Designing a minibinder against a Sorangium cellulosum DUF6968 protein

The target is a DUF6968 domain-containing protein from Sorangium cellulosum, possibly just one domain of it. The site comprises an exposed strand edge, a neighboring helix and nearby loops.

Target sequence: MYDVRVEDIVAERELVFRESGSELDQPVVVRLGRPHLGEHAPNYTIYYEIQGPGDALYTYFAAGVDSMQALVLVFVAVNAHLDRLKQGGRLSWLDAEDLGFPTGC

Starting binder, 91 residues: QRWKYRKRNFLVAIDELEDGSFKVFIFVKKGSEEEEEEDEEFDPNKNEDFDLDELLADPNYYGFGLLAKTLKEAVDEANEMIEFLDKELRQ

Here is the predicted structure of the unmutated complex.
């Protein structure tokens, strides 16, 4: 686990995770940072973090040729990570299986 | 130090940062089809030099990545993330 936190959070969503075989609901929070010019300009980078379940904290990023592409790609990455979590349980948002993130890039 | 390897249609590049952590880049060319070719085994003793800026600036590539504390974690997380990125990009 990498302990660097995302700065300048511009969006977040709390999901509920229930591990397979458990009755315990645990929060999973997705946080997106501000798009910024990457160290390897001319690209744009968006860092995001996923906190939970439990004490887990992961920092990831997506990068694109402009901030719009980076924004599109960050949702691709978030959805990929959430699909990884679903291998071990169920995720819900507002009691629904549709987590409300953009899909179909 | 810098490493590179291929997995499916993704190219993984790993930079060791000054603080001893690792920044992992995962590139995929837009519209590429997954080939059933052999994955390249990661070799920690095979360092490479390549132009990250060229790939990051290329509009035909998508870029993803993560931060890790160890080289082993960087590789393990990258490989697992690729499986789900591949699935997501195919939709």
């Amino acid at each position: 686990m990498y302990d660097v936190r995302v700065e300048d959070i511009v969006a977040e969503r709390e999901l509920v995770f229930r591990e397979s075989g458990s009755e315990l609901d645990q929060p999973v929070v997705v946080r997106l940072g501000r798009p910024h010019l990457g160290e390897h300009a001319p690209n744009y980078t968006i860092y995001y973090e996923i906190q939970g379940p439990g004490d887990a904290l992961y920092t990831y990023f997506a990068a694109g040729v402009d901030s719009m592409q980076a924004l599109v790609l960050v949702f691709v990455a978030v959805n990929a990570h959430l699909d990884r979590l679903k291998q071990g349980g169920r995720l819900s948002w507002l009691d629904a299986e549709d987590l409300g993130f953009p899909t179909g890039c | 130090q810098r490493w590179k390897y291929r997995k499916r249609n993704f190219l993984v590049a790993i930079d060791e940062l000054e603080d001893g952590s690792f920044k992992v880049f995962i590139f995929v060319k837009k519209g590429s089809e997954e080939e059933e070719e052999e994955d390249e085994e990661f070799d920690p003793n095979k360092n490479e030099d390549f132009d990250l800026d060229e790939l990051l600036a290329d509009p035909n590539y998508y870029g993803f990545g993560l931060l890790a504390k160890t080289l082993k974690e960087a590789v393990d997380e990258a490989n697992e993330m690729i499986e789900f990125l591949d699935k997501e990009l195919r939709q």

The binder's fourth strand pairs with target T59, F61 and A63, and its second helix lies along the target helix from V76 to Q87. Every structure and binding outcome here is computed, not measured. Each trial edits the current lead, initially the starting binder.

1. Q: Is G to F at position 65, in the fourth strand, a gain-of-affinity substitution? A: No, predicted affinity falls sharply, and the edit is dropped. The glycine forms a backbone hydrogen bond with target F61. Phenylalanine packs against target Y60 and F61 but loses that bond, while binder K23 loses target Y47 and F61. The ring probably crowds the paired strands.

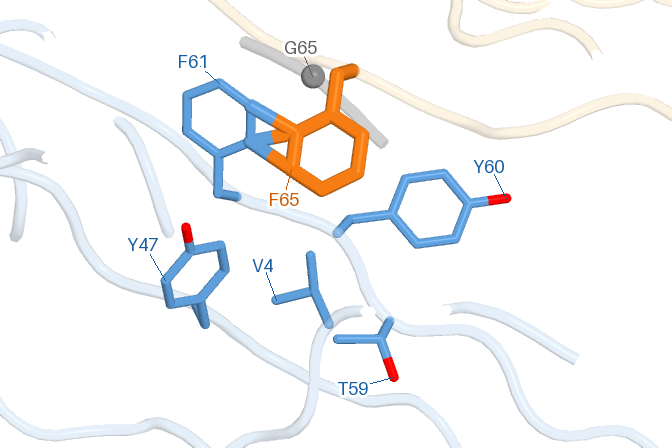
G to F at position 65 near target Y60 and F61, with the old side chain gray, the new one orange and target residues blue. Each close-up shows one of several predicted models, with close polar atoms joined by dashes; the text goes by what most predictions agree on, which may be fewer bonds.

2. Q: Would you expect M to F at position 81, in the second helix, to destabilise the complex? A: No, it is predicted to stabilise it, and this design becomes the current lead. Methionine touches target A77, whereas phenylalanine also reaches target A80 and H81. A broad, rigid ring plausibly covers the flat surface around these alanines better.

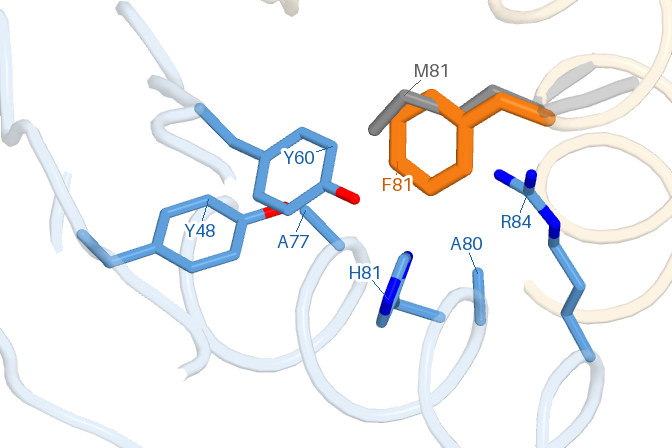
M to F at position 81, with target A77, A80 and H81.

3. Q: What's the binding verdict on G to A at position 63, in the fourth strand? A: Favorable: modelled binding is stronger, so the edit joins F81 in the current lead. The backbone hydrogen bond with target A63 survives, and the new methyl group packs against that same residue. Binder F25, D53 and L56 also gain contacts with target H40. Alanine may both fill a small gap and steady the strand.

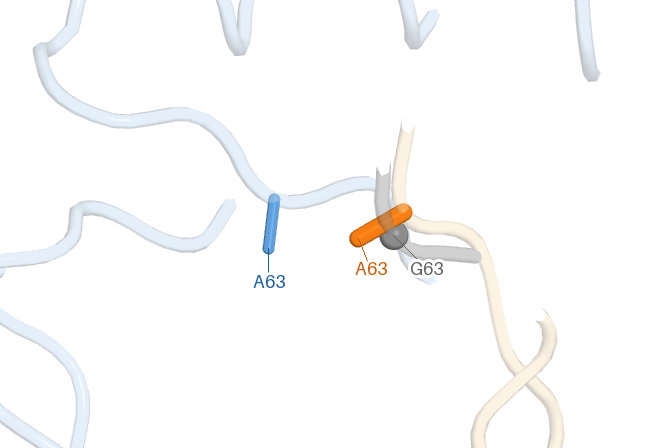
G to A at position 63, beside target A63.

4. Q: Is the effect on affinity of F to I at position 84, in the second helix, positive, negative, or null? A: Null in the prediction, so the current lead stands. Phenylalanine spans target A80, D83, R84 and Q87, while isoleucine touches target A80, H81 and R84. A smaller hydrophobic group apparently suffices.

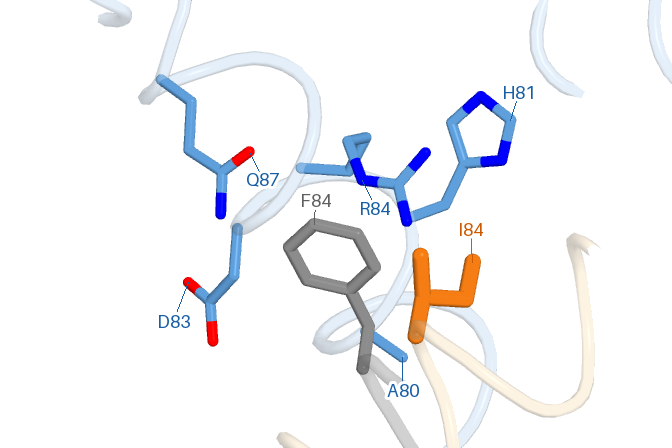
F to I at position 84, with target A80, H81, D83, R84 and Q87.

5. Q: Can you tell me whether F to S at position 25, in the third strand, improves or worsens binding? A: Neither; it looks neutral in the model and is not kept. The ring rests on target H40 and F61, whereas serine only grazes the latter. Neighboring binder residues lose hydrogen bonds too, so the contacts do not explain this tolerance.

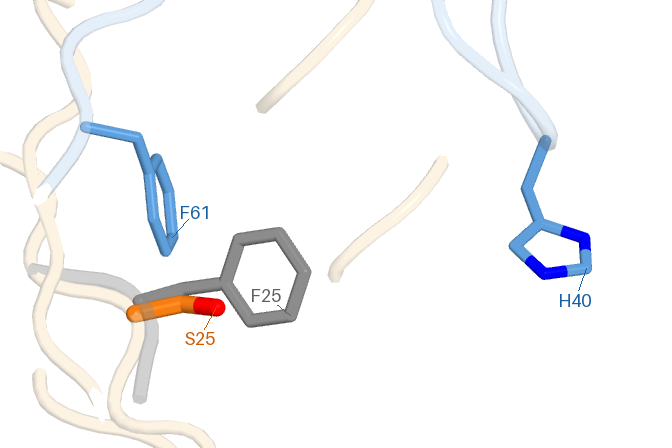
F to S at position 25, near target H40 and F61.

6. Q: Is L to Y at position 85, in the second helix, a gain-of-affinity substitution? A: No, it reduces predicted affinity and is discarded. Leucine sits against target A80. Tyrosine meets target V76 instead, and binder F64 and L89 both lose that valine. The larger, partly polar side chain seems to displace its hydrophobic neighbors.

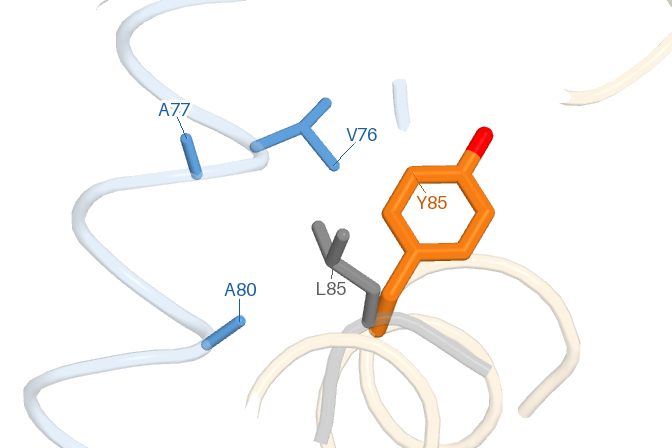
L to Y at position 85, with target V76, A77 and A80.

7. Q: Would you expect Y to V at position 62, in the fourth strand, to destabilise the complex? A: No, predicted stability stays about the same, and tyrosine remains. Both side chains pack against target L73, suggesting that this contact needs neither a ring nor a hydroxyl.

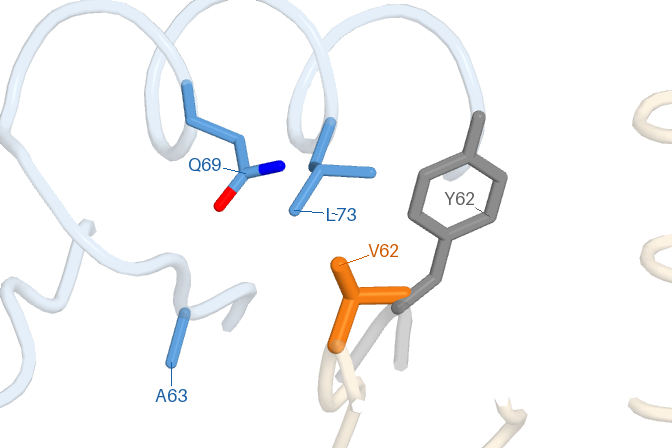
Y to V at position 62, with target A63, Q69 and L73.

8. Q: What's the binding verdict on K to L at position 69, in the loop after the fourth strand? A: Indifferent: no real change is predicted, so lysine stays. It leans on target Y2, while leucine leans on target M1. This looks like an even trade at the edge of the site.

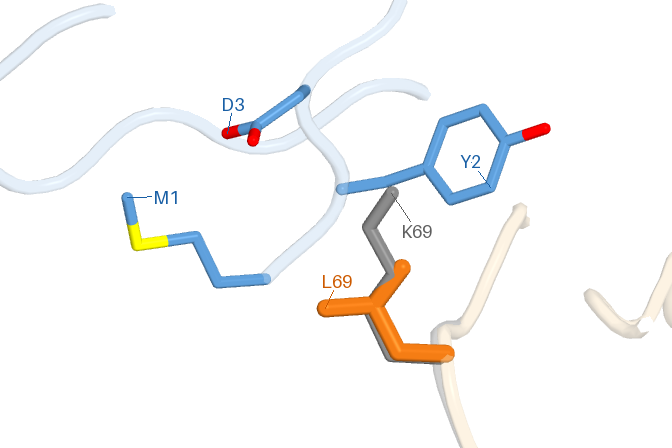
K to L at position 69, near target M1 and Y2.

9. Q: Is the effect on affinity of E to R at position 88, in the second helix, positive, negative, or null? A: Null, as computed, and the edit is not adopted. Glutamate touches target V76 and N79 and lies near the like-charged target D83. Arginine packs against target N79 and A80 and forms a salt bridge with that aspartate. Water may screen these charges enough that the better pairing adds little.

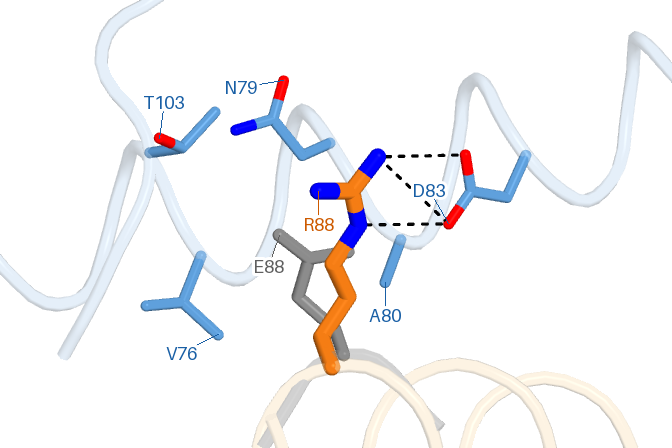
E to R at position 88, with target V76, N79, A80 and D83.

10. Q: Can you tell me whether E to F at position 88 improves or worsens binding? A: It worsens predicted binding, so glutamate stays. Phenylalanine trades target V76 for packing on target A80 and D83 and retains target N79, while binder K87 gains a salt bridge to target D83. The contacts give no clear cause, though a nonpolar ring may suit these polar neighbors less than glutamate or arginine does.

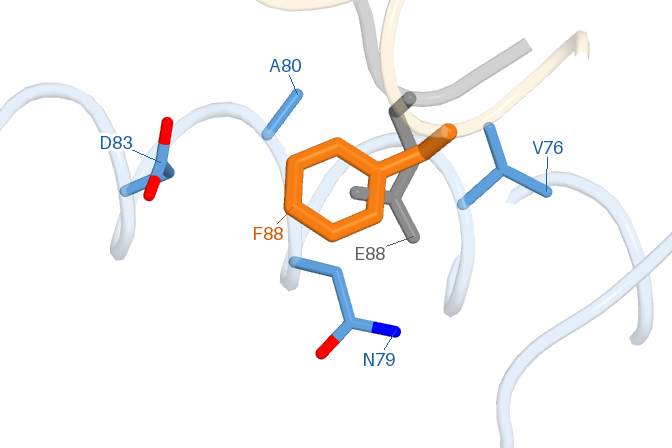
E to F at position 88, beside target N79, A80 and D83.

11. Q: Is R to Q at position 2, in the first strand, a gain-of-affinity substitution? A: No, predicted affinity is essentially unchanged, as is the current lead. Arginine only brushes target H40, and glutamine makes no lasting contact, so there is probably little to lose.

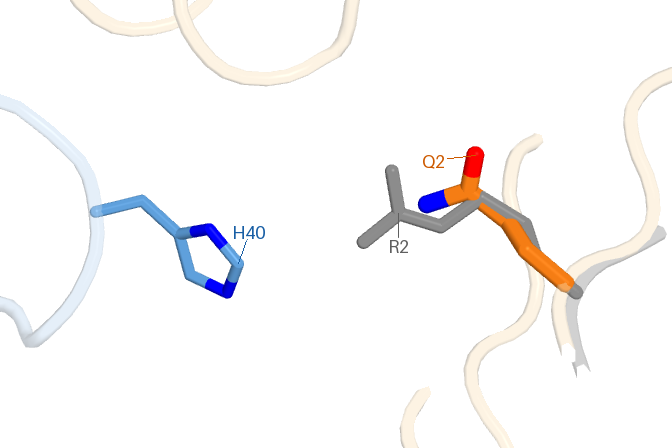
R to Q at position 2, with target H40.

12. Q: Would you expect F to A at position 84 to destabilise the complex? A: No, modelled stability is about the same, and the edit is set aside. Alanine keeps target A80 but gives up target D83, R84 and Q87. Like the isoleucine result, this suggests that the ring's long reach contributes little.

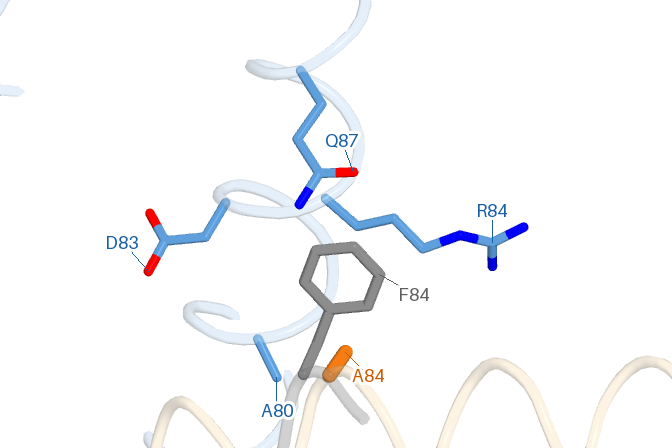
F to A at position 84, with target A80, D83, R84 and Q87.

13. Q: What's the binding verdict on F to K at position 84? A: Unfavorable: predicted binding is much weaker, and phenylalanine stays. Lysine still touches target A80 and R84, loses target Q87 and forms a salt bridge with target D83. Since alanine is tolerated, losing the ring is an unlikely cause. A positive charge beside target R84, or partly buried over target A80, may cost more than the bridge returns.

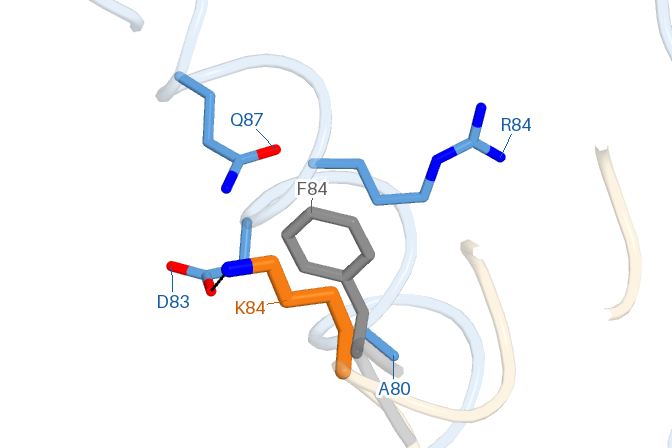
F to K at position 84, near target A80, D83 and R84.

14. Q: Is the effect on affinity of A to M at position 57, in the first helix, positive, negative, or null? A: Null by prediction, so alanine remains. It just skims target V65, whereas methionine reaches target P42 and N43. Extra packing on this loop apparently buys little.

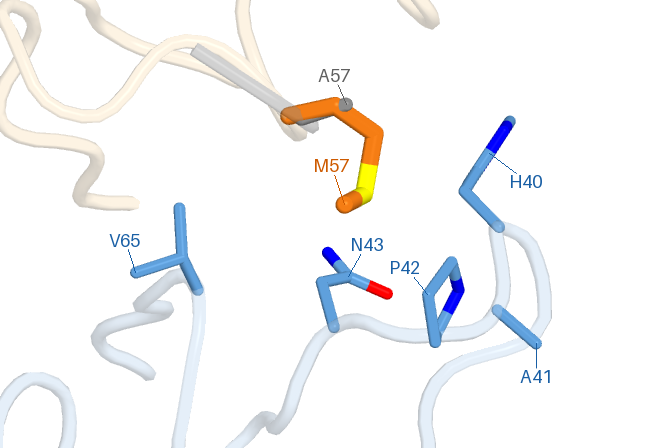
A to M at position 57, with target P42, N43 and V65.

15. Q: Can you tell me whether L to R at position 52, in the first helix, improves or worsens binding? A: Neither; the modelled effect is neutral, and leucine stays. Leucine hardly reaches target H40, while arginine packs against it and hydrogen-bonds to it. Binder D53 loses its own bond to that histidine, so one partner seems simply to replace another.

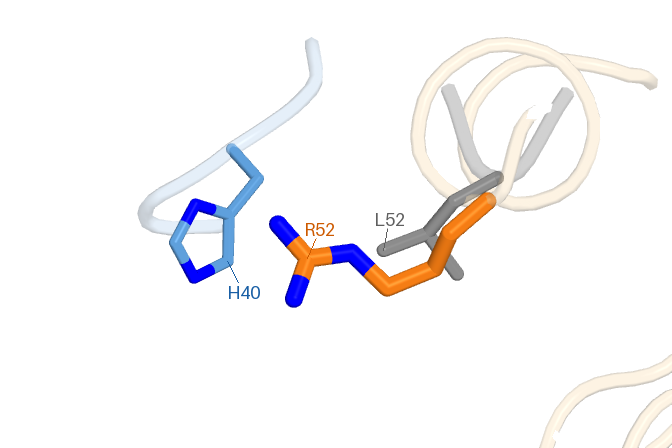
L to R at position 52, beside target H40.

16. Q: Is E to Q at position 77, in the second helix, a gain-of-affinity substitution? A: No, computed affinity holds about level, and the edit is not kept. Neutral glutamine gives up the salt bridge to target R84 and only grazes target Y58 and Y60. Binder E80 also pairs with that arginine, which may make the lost bridge dispensable.

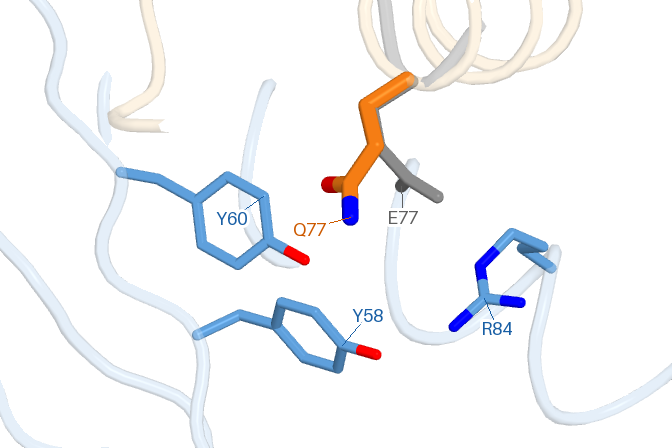
E to Q at position 77, with target Y58, Y60 and R84.

17. Q: Would you expect D to N at position 53, in the first helix, to destabilise the complex? A: No, stability is predicted to stay much the same, so the current lead stands. Asparagine preserves aspartate's hydrogen bond to target H40 and adds some packing there. The negative charge appears unnecessary.

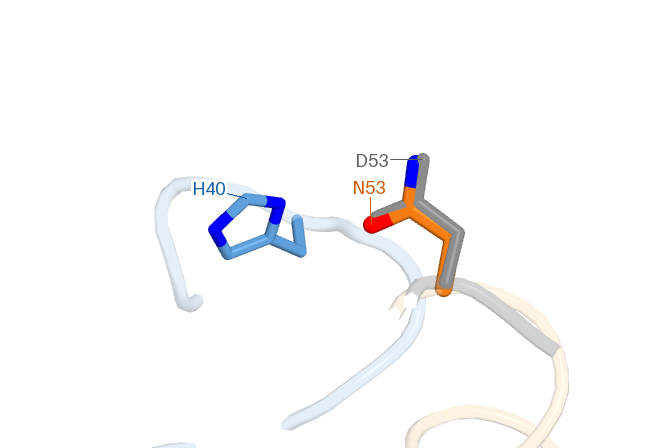
D to N at position 53, beside target H40.

18. Q: What's the binding verdict on E to P at position 88? A: Unfavorable: modelled binding is weaker, and the edit is dropped. Proline loses glutamate's contact with target N79 and scarcely meets target V76. Lacking a backbone amide hydrogen, it probably distorts the end of the helix, a cost that would outweigh removing the like charge near target D83.

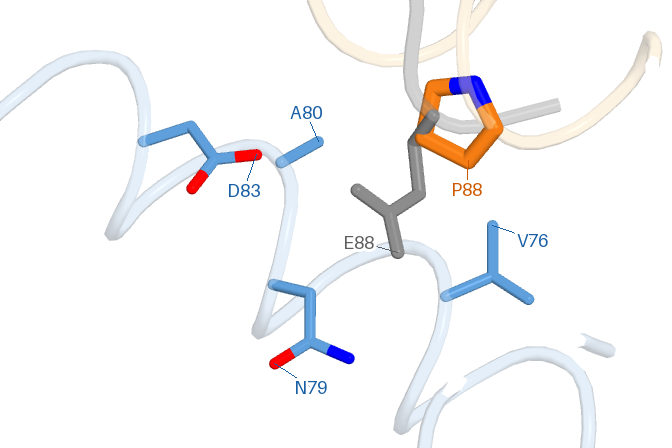
E to P at position 88, with target V76, N79 and D83.

The best design overall carries M to F at position 81 and G to A at position 63. It is predicted to bind better than the starting binder, and its interface is modelled with confidence.

Final sequence: QRWKYRKRNFLVAIDELEDGSFKVFIFVKKGSEEEEEEDEEFDPNKNEDFDLDELLADPNYYAFGLLAKTLKEAVDEANEFIEFLDKELRQ

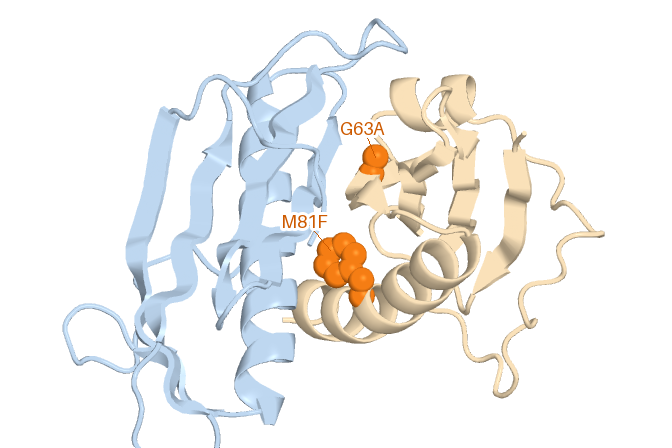
The final complex, with the target pale blue, the binder pale orange and side chains that differ from the start as orange spheres.

For this target, the predictions favor intact strand pairing beside close hydrophobic packing. Binder positions 63, 65 and 67 supply the backbone hydrogen bonds, with alanine preferred at 63 and glycine at 65. On the target helix, phenylalanine at binder position 81 covers A77, A80 and H81, and leucine suits binder position 85. Binder F64 and L89 complete this patch, though neither is varied here.

Binder position 84 accepts nonpolar side chains from alanine to phenylalanine, 62 takes tyrosine or valine, and 88 takes a flexible charged residue of either sign. Edits facing the target's H40 loop or amino terminus make little predicted difference, and new salt bridges bring no predicted gain. The predictions argue against bulky rings at binder positions 65 and 85, lysine at 84, and phenylalanine or proline at 88.